# A minibinder interface with bacterial holo-[acyl-carrier-protein] synthase

Target sequence: MIHGIGIDTVEISKFKRAMDRWGDKLNARLFTPAELAYCLGQRSPERHLSARFAAKVSFFKALGRNVGYLEVEVAKDASGAPALLSKAIEKGMSVSVSISHDGDLSIAQTVIERAN

Starting binder, 70 residues: GVTDSPKFKENVEILKKVARKYAKEYGLDKKDMKLAVKRFAKQNPEKFPGWTDEEIDIQFDIFLLHFKNQ

A model of the two together, with the target as the first chain:
Amino acid sequence: MIHGIGIDTVEISKFKRAMDRWGDKLNARLFTPAELAYCLGQRSPERHLSARFAAKVSFFKALGRNVGYLEVEVAKDASGAPALLSKAIEKGMSVSVSISHDGDLSIAQTVIERAN
Amino acid sequence: GVTDSPKFKENVEILKKVARKYAKEYGLDKKDMKLAVKRFAKQNPEKFPGWTDEEIDIQFDIFLLHFKNQ
């Protein structure tokens, strides 16, 4: 049974301007240390970070509440696909996230399914 | 830290609701929305305990990253 669906888009260039303005002050409010360690090592950190931001917002929308950006971590599963880690994912919840990029956009969608 | 507490998260949501309200009810552009949000925070310090002007600016910029015209 689908419990909720969320989608969010983020302009990568807009995200980069915020990163340029605030640096670590922004990053520390939005991302876990594990996310920063991975993403800041990439050639285009803003592509990876903006996608994670969109994924977190899409999860909050699917959940119906904002649990806090640091209470959610976007990781990769064994296949290399994005996965959400959070204490807000209760037993009986199945959370699926998908990330895409198109030009200047990071796009993320989250589907939450609940076994009764 | 302070930025991941349940109280801080609630305060962020209040600021977002106020920003959306000003945009919707008054048709304010981004500069005017920011000034209105800062005025609201100064008039309601109990809703934003320990927040500096810098924290308001950061949270407003985070809001703008996903704010869509509604």

The site on holo-[acyl-carrier-protein] synthase was mostly helical. Target residues F15, A18, W22, L26, L30, F53, V57 and Y69 supplied hydrophobic surface, K14, R17, R21, K25 and R29 supplied positive charge, and a strand contributed D8, T9 and V10. The starting binder engaged the site mainly through its third helix.

All structures and outcomes described here were computed, and none was tested experimentally. Each candidate applied one or more swaps to the binder, starting from the best design so far, and was compared with that design.

## Helix 3 against the hydrophobic patch

The first candidate combined E13D, K30A and I62Y. Binder E13 had hydrogen-bonded to target N66, K30 had sat near the like-charged target K14, and I62 had nestled against target L26, L30, F53 and Y69. Computed binding went down sharply, and no reliable pose emerged. Tyrosine may have been too bulky or polar for the patch, although its effect was not isolated.

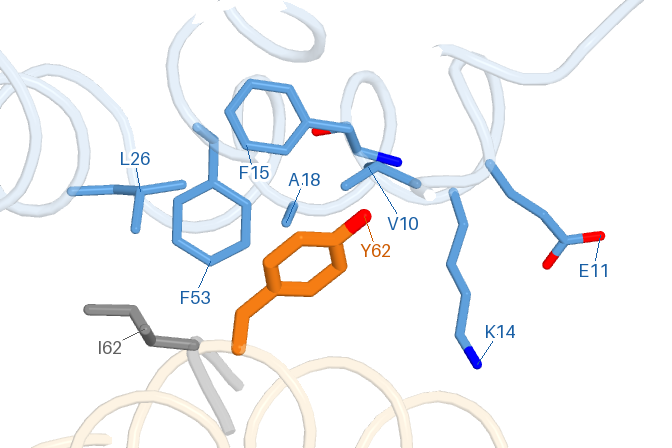
I62Y with the old side chain in gray, the new one in orange, and target residues including F15, L26 and F53 in blue. Only one of the repeated predictions is pictured each time, with dashes for its possible hydrogen bonds; some don't hold up in repeat predictions, and the text doesn't count them.

Next came K9L, L65R and K68R. Binder K9 had touched target V67 and G68, L65 had rested on target K14, F15 and F53, and K68 had bonded to target D8 and the T9 backbone. The modelled interface deteriorated badly, leaving the binder's placement uncertain. Putting a charge against two phenylalanines and a lysine was a plausible cause, though any of the swaps could have contributed.

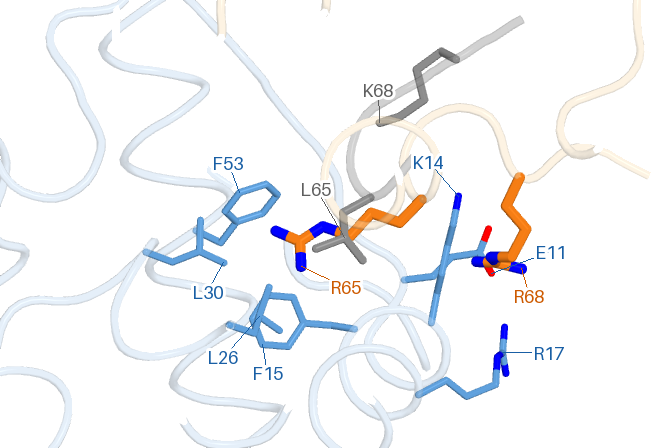
L65R and K68R, laid onto the earlier pose, with target residues including K14, F15 and F53.

Y22R, E55D and H66S were tried together. Binder Y22 in helix 1 had no steady contact, while in helix 3, E55 had formed a salt bridge with target R29 and H66 had leaned on target F53 and V57. This candidate outperformed the start in silico, and all three swaps were carried forward. D55 kept the bridge, S66 hydrogen-bonded to target D8, and binder I62 reached target R29. A small hydroxyl may have suited the strand's acidic side chain, but no single swap could take the credit.

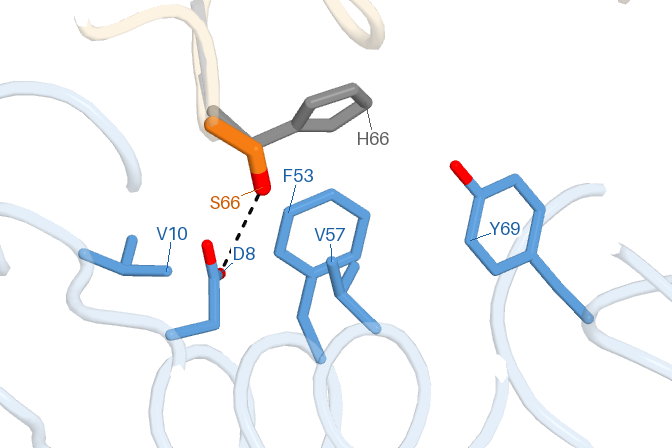
H66S beside target D8, V10, F53, V57 and Y69.

## Helix 3 beside target W22 and R29

Q59N shortened a helix 3 side chain that had only grazed target R29. Computed binding fell steeply, and the swap was dropped. Asparagine grazed the same arginine, so the contacts did not explain the loss.

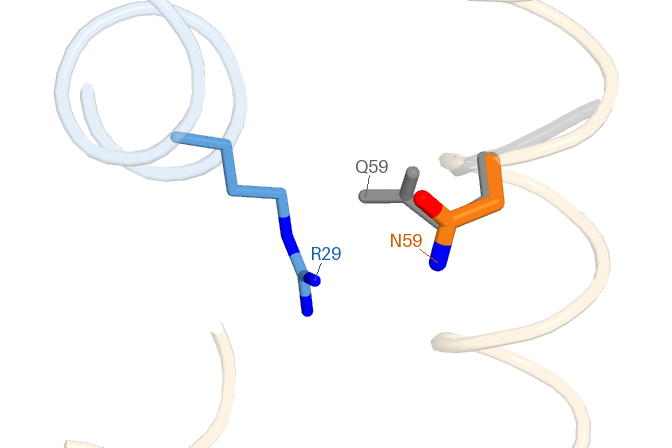
Q59N beside target R29.

I58W replaced a helix 3 isoleucine lying against target W22, L26 and R29. The modelled interface improved, making this the best design so far. The new tryptophan touched target W22, K25 and R29, and its broad ring probably covered the aromatic and aliphatic surfaces there more fully. Helix 1 contacts also changed: binder R22 met target R21, binder E25 formed a salt bridge with target R17, and binder K9 left target V67.

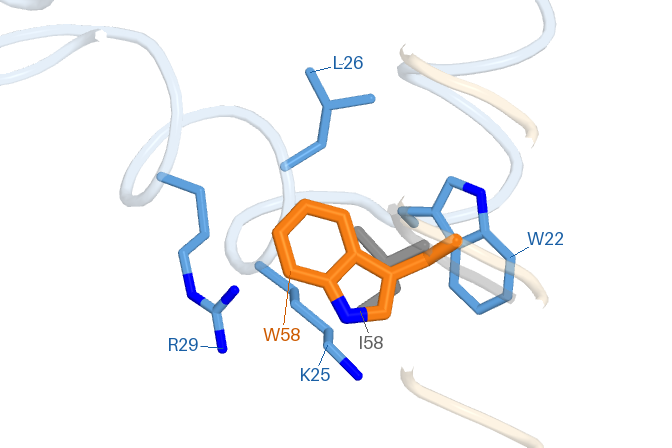
I58W among target W22, K25, L26 and R29.

Q59N was then paired with D4S. Binder D4, in the opening loop, had no steady partner, and Q59 still only brushed target R29. Computed binding went up, and both swaps were kept. Neither new residue held a contact, but binder W58 traded target K25 for L26 and L30, and binder Y26 gained a backbone hydrogen bond to target K14. The tryptophan may have seated more deeply. Whether D4S or the new background accounted for the contrast with Q59N alone remained unresolved.

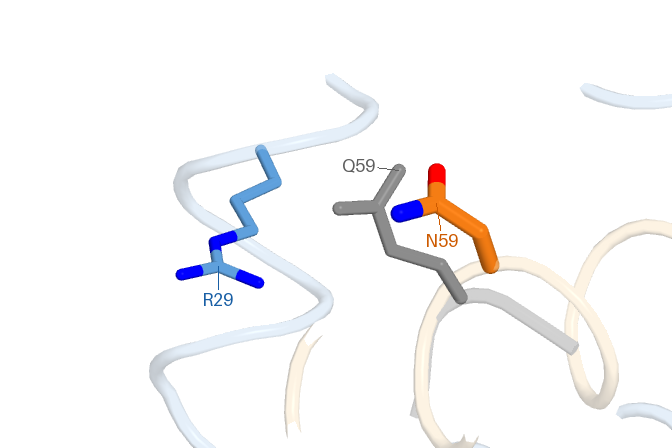
Q59N shown with target R29.

D61E lengthened a helix 3 aspartate that had formed a salt bridge with target R21 and a hydrogen bond with target W22. The candidate underperformed badly in silico and could not be placed with confidence. Since the charge was unchanged, the likely problem was reach: the shorter side chain may have positioned its carboxylate to serve both partners.

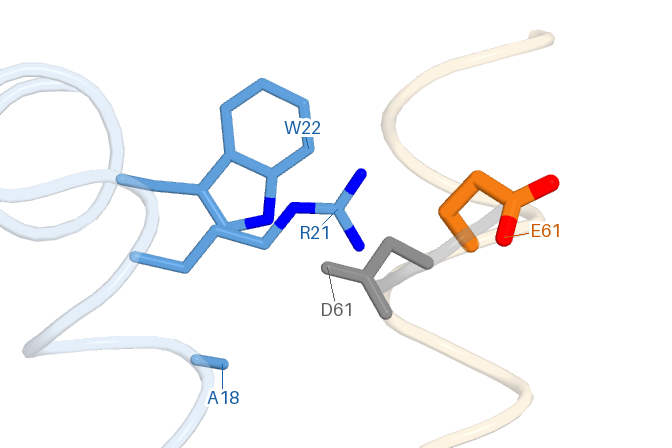
D61E near target A18, R21 and W22.

W58I restored isoleucine where the binder's tryptophan had covered target W22, L26, R29 and L30. The modelled interface deteriorated markedly. Isoleucine retained only W22 and R29, and helix 1 lost packing against target R17 and R21. The larger ring apparently supported the broader binding arrangement in this background.

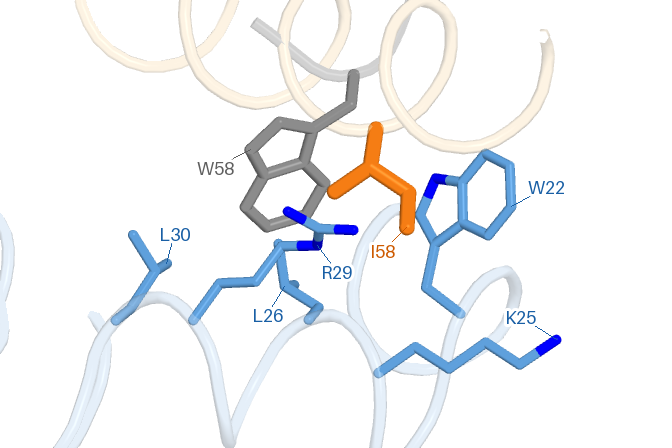
W58I among target W22, K25, L26, R29 and L30.

## The end of helix 3 and the target strand

L65F enlarged a binder leucine that had sat against target K14, F15, A18 and F53. Computed binding dropped a long way. Phenylalanine kept the last three but lost K14, while binder W58 shifted from target L30 to K25. The rigid ring may have fitted less snugly and displaced the helix.

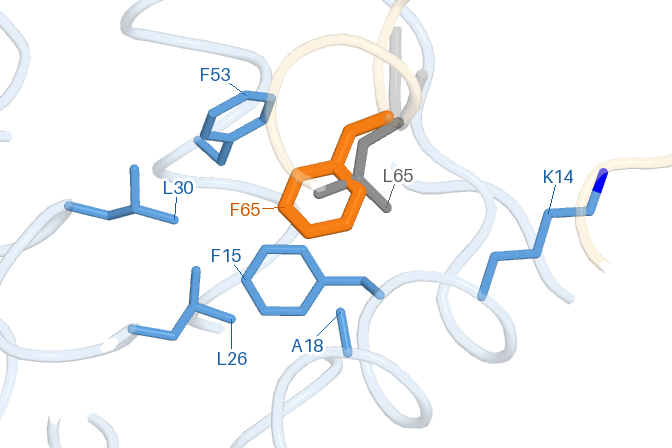
L65F with target residues including K14, F15, A18 and F53.

Another candidate joined D61E, L65F and N69S. Binder D61 had bonded to target R21 and W22, L65 had occupied the patch around target F15, and N69 in the tail had no lasting contact. It underperformed heavily in silico, with no dependable pose. That was consistent with the separate losses from D61E and L65F.

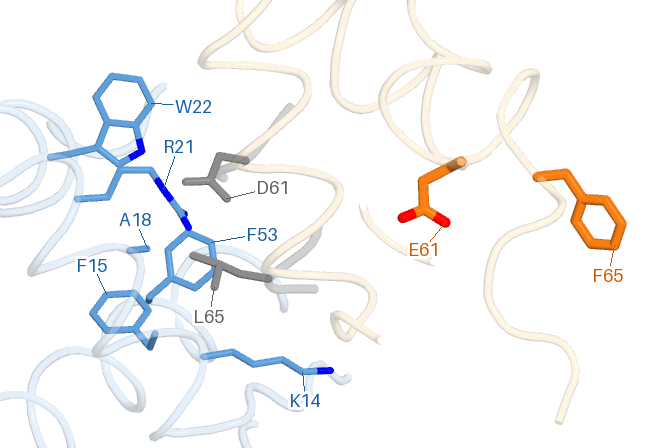
L65F and D61E, laid onto the earlier pose, with target residues including F15, R21, W22 and F53.

N69S alone altered that unengaged tail position. Computed binding stayed about level, and the swap was not adopted. Serine found no steady partner either, which suggested that it had contributed little to the preceding loss.

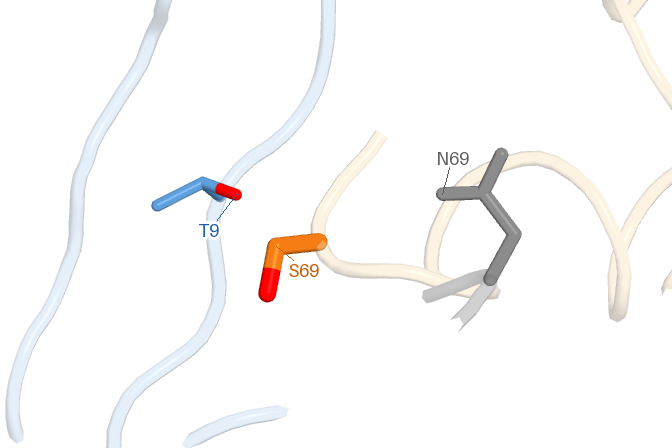
N69S near target T9, with the old binder laid onto the new pose.

K7R was combined with L65F. Binder K7 in helix 1 had made no regular contact, whereas L65 had touched target K14, F15, A18 and F53. The modelled interface deteriorated severely. R7 stayed unengaged, F65 again lacked the K14 contact, and binder W58 again lost target L30. The repeated pattern pointed to phenylalanine as the likelier cause.

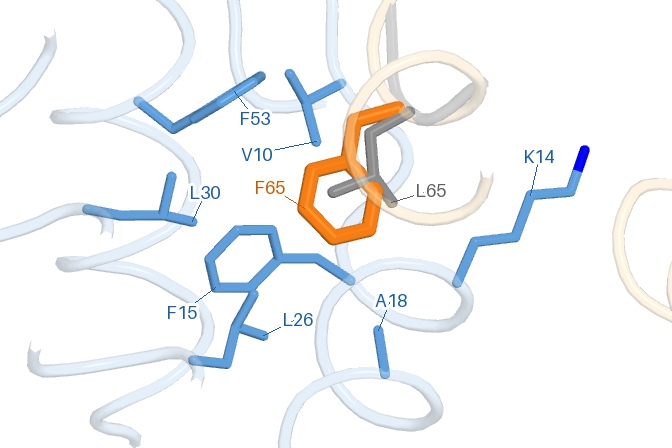
L65F with target residues including V10, K14, F15 and F53.

K68I replaced a tail lysine that had lain against target T9 and hydrogen-bonded to both its backbone and side chain. Computed binding went down steeply, and the pose became uncertain. An isoleucine side chain cannot donate hydrogen bonds, so the tail probably lost its attachment to the strand.

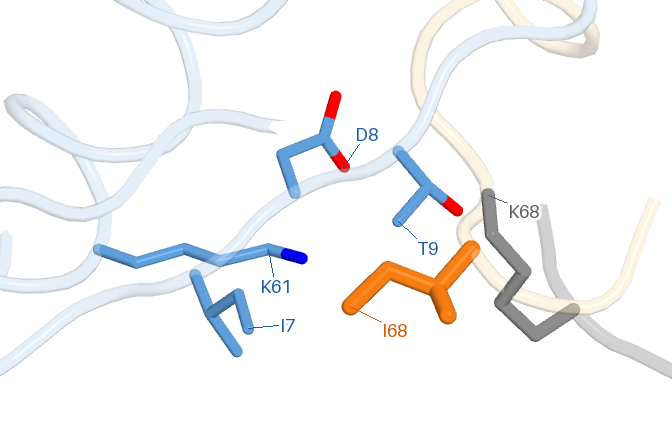
K68I near target I7, D8, T9 and K61.

S66R exchanged the binder serine that had hydrogen-bonded to target D8 for a long, positive side chain. In silico, it underperformed by a wide margin. The arginine settled on target F53 and V57 without pairing with D8, and helix 1 lost packing against target R17 and R21. Its bulk and charge probably sat poorly on that hydrophobic surface.

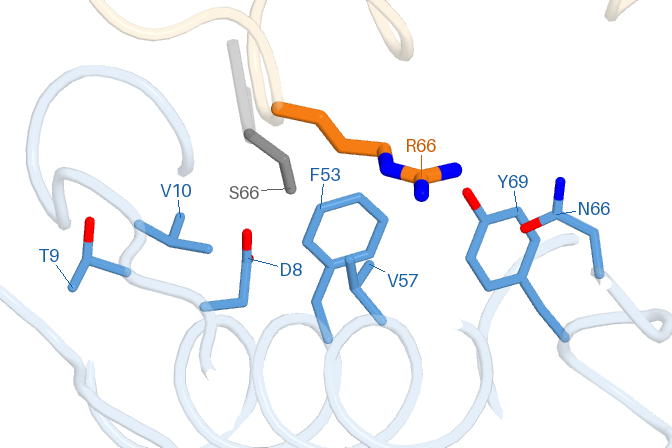
S66R with target residues including D8, F53 and V57.

## Helices 1 and 3 along the target's basic residues

Y26S trimmed a helix 1 tyrosine that had met target K14 through packing and a backbone hydrogen bond. The modelled interface deteriorated greatly. Serine held no steady contact, and binder R22 and E25 lost their packing on target R21 and R17, respectively. The tyrosine ring seemed to help keep this stretch against the target.

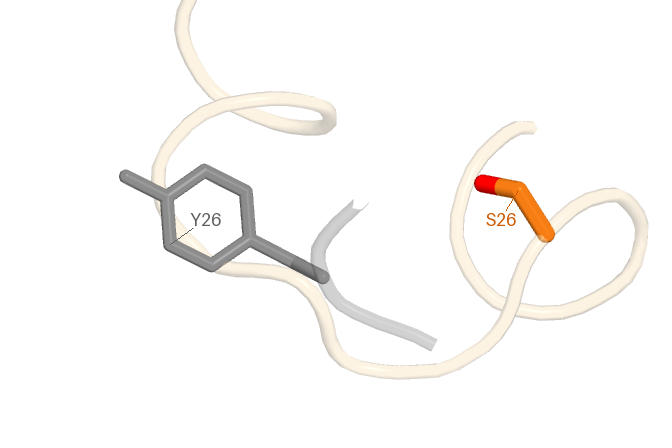
Y26S, with the old binder laid onto the new pose and no target residue close enough to draw.

W58I and D61E were made together in helix 3. Binder W58 had covered target W22, L26, R29 and L30, and D61 had linked target R21 and W22. Computed binding fell sharply. I58 touched target K25 but missed L30, while E61 kept the R21 bridge and reached target A18 but lost the W22 hydrogen bond. This fitted the idea that glutamate was too long, although both swaps may have mattered.

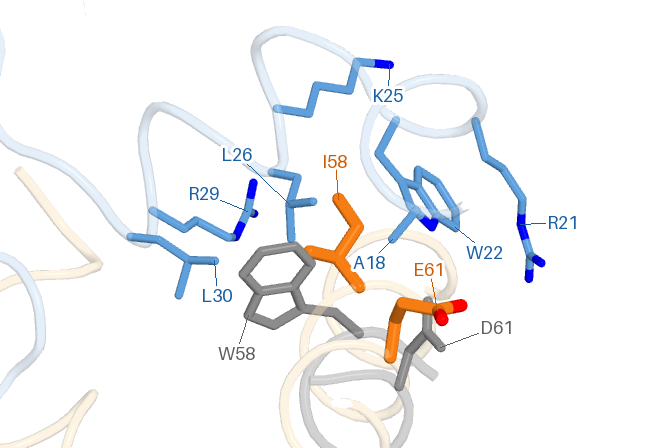
W58I and D61E with target residues including A18, R21, W22 and L30.

E25Q neutralized a helix 1 glutamate that had formed salt bridges with target R17 and R21, as well as packing and a backbone hydrogen bond with R17. The candidate underperformed in silico. Glutamine retained only a hydrogen bond to R21, and binder Y26 gained another to the same arginine. These neutral bonds apparently did not make up for the lost charge pairing.

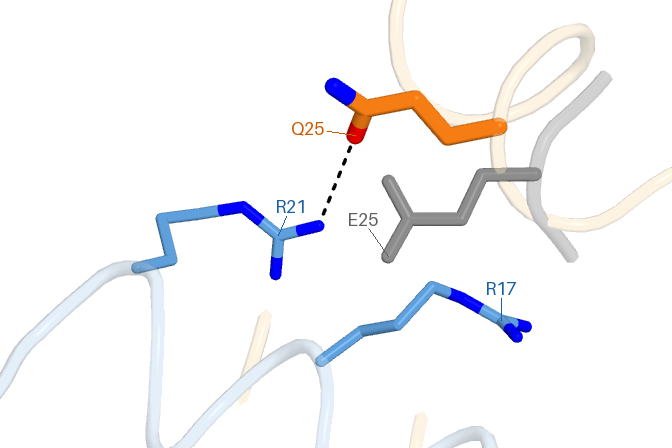
E25Q beside target R17 and R21.

M33E was paired with W58I. Binder M33 in helix 2 had no stable contact, while W58 had spanned target W22, L26, R29 and L30. Computed binding was essentially unchanged, and neither swap was kept. E33 had no steady partner, and I58 touched target W22, K25, L26 and R29. Binder E54 gained packing on target W22 and K25, and D55 bridged to target R29, while S66 lost its bond to target D8. Extra negative charge may have offset the smaller side chain against this basic site, but no direct E33 contact showed how.

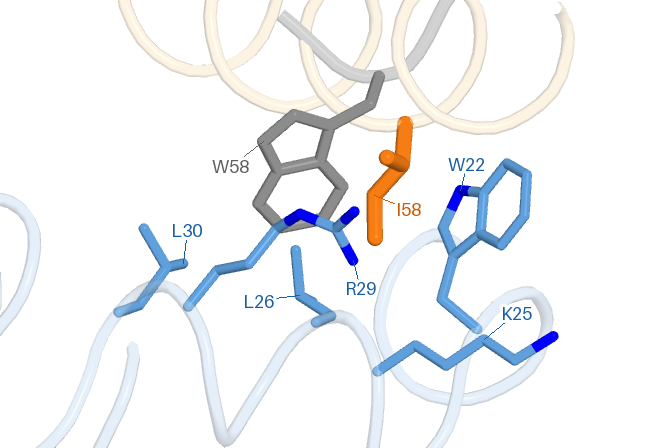
W58I with target W22, K25, L26, R29 and L30.

## The interface as a whole

The best design overall carried D4S, Y22R, E55D, I58W, Q59N and H66S. It far outperformed the start in silico, and its interface was predicted with confidence.

Final sequence: GVTSSPKFKENVEILKKVARKRAKEYGLDKKDMKLAVKRFAKQNPEKFPGWTDEDIDWNFDIFLLSFKNQ

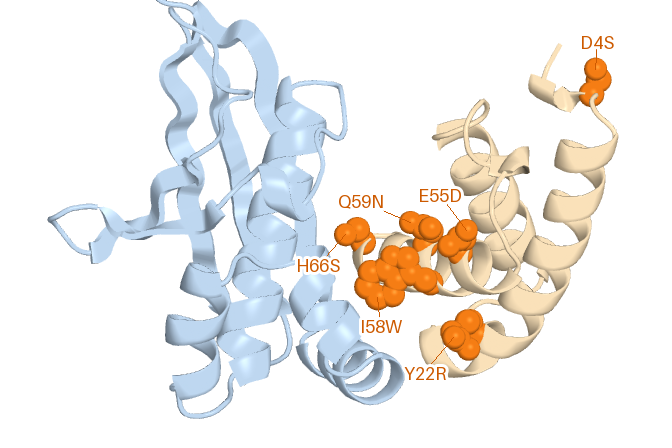
The final complex, with the target in pale blue, the binder in pale orange and side chains that differ from the start as orange spheres.

The predictions favored a closely fitted hydrophobic face on binder helix 3: tryptophan at 58 against target W22, L26, R29 and L30, isoleucine at 62 against target L30, F53 and Y69, and leucine at 65 against target F15 and F53. Returning to isoleucine at 58 was tolerated only alongside M33E. Every candidate with phenylalanine at 65 fared poorly, as did the combinations containing Y62 or R65.

Around that face, the predictions favored aspartate at binder position 61 for target R21 and W22, a small polar residue at 66 near target D8, and lysine at 68 for target T9. On helix 1, they favored glutamate at 25 for target R17 and R21, and tyrosine at 26 against target K14. They argued against lengthening the acid at 61, neutralizing 25, shrinking 26, placing arginine at 66 or making 68 hydrophobic.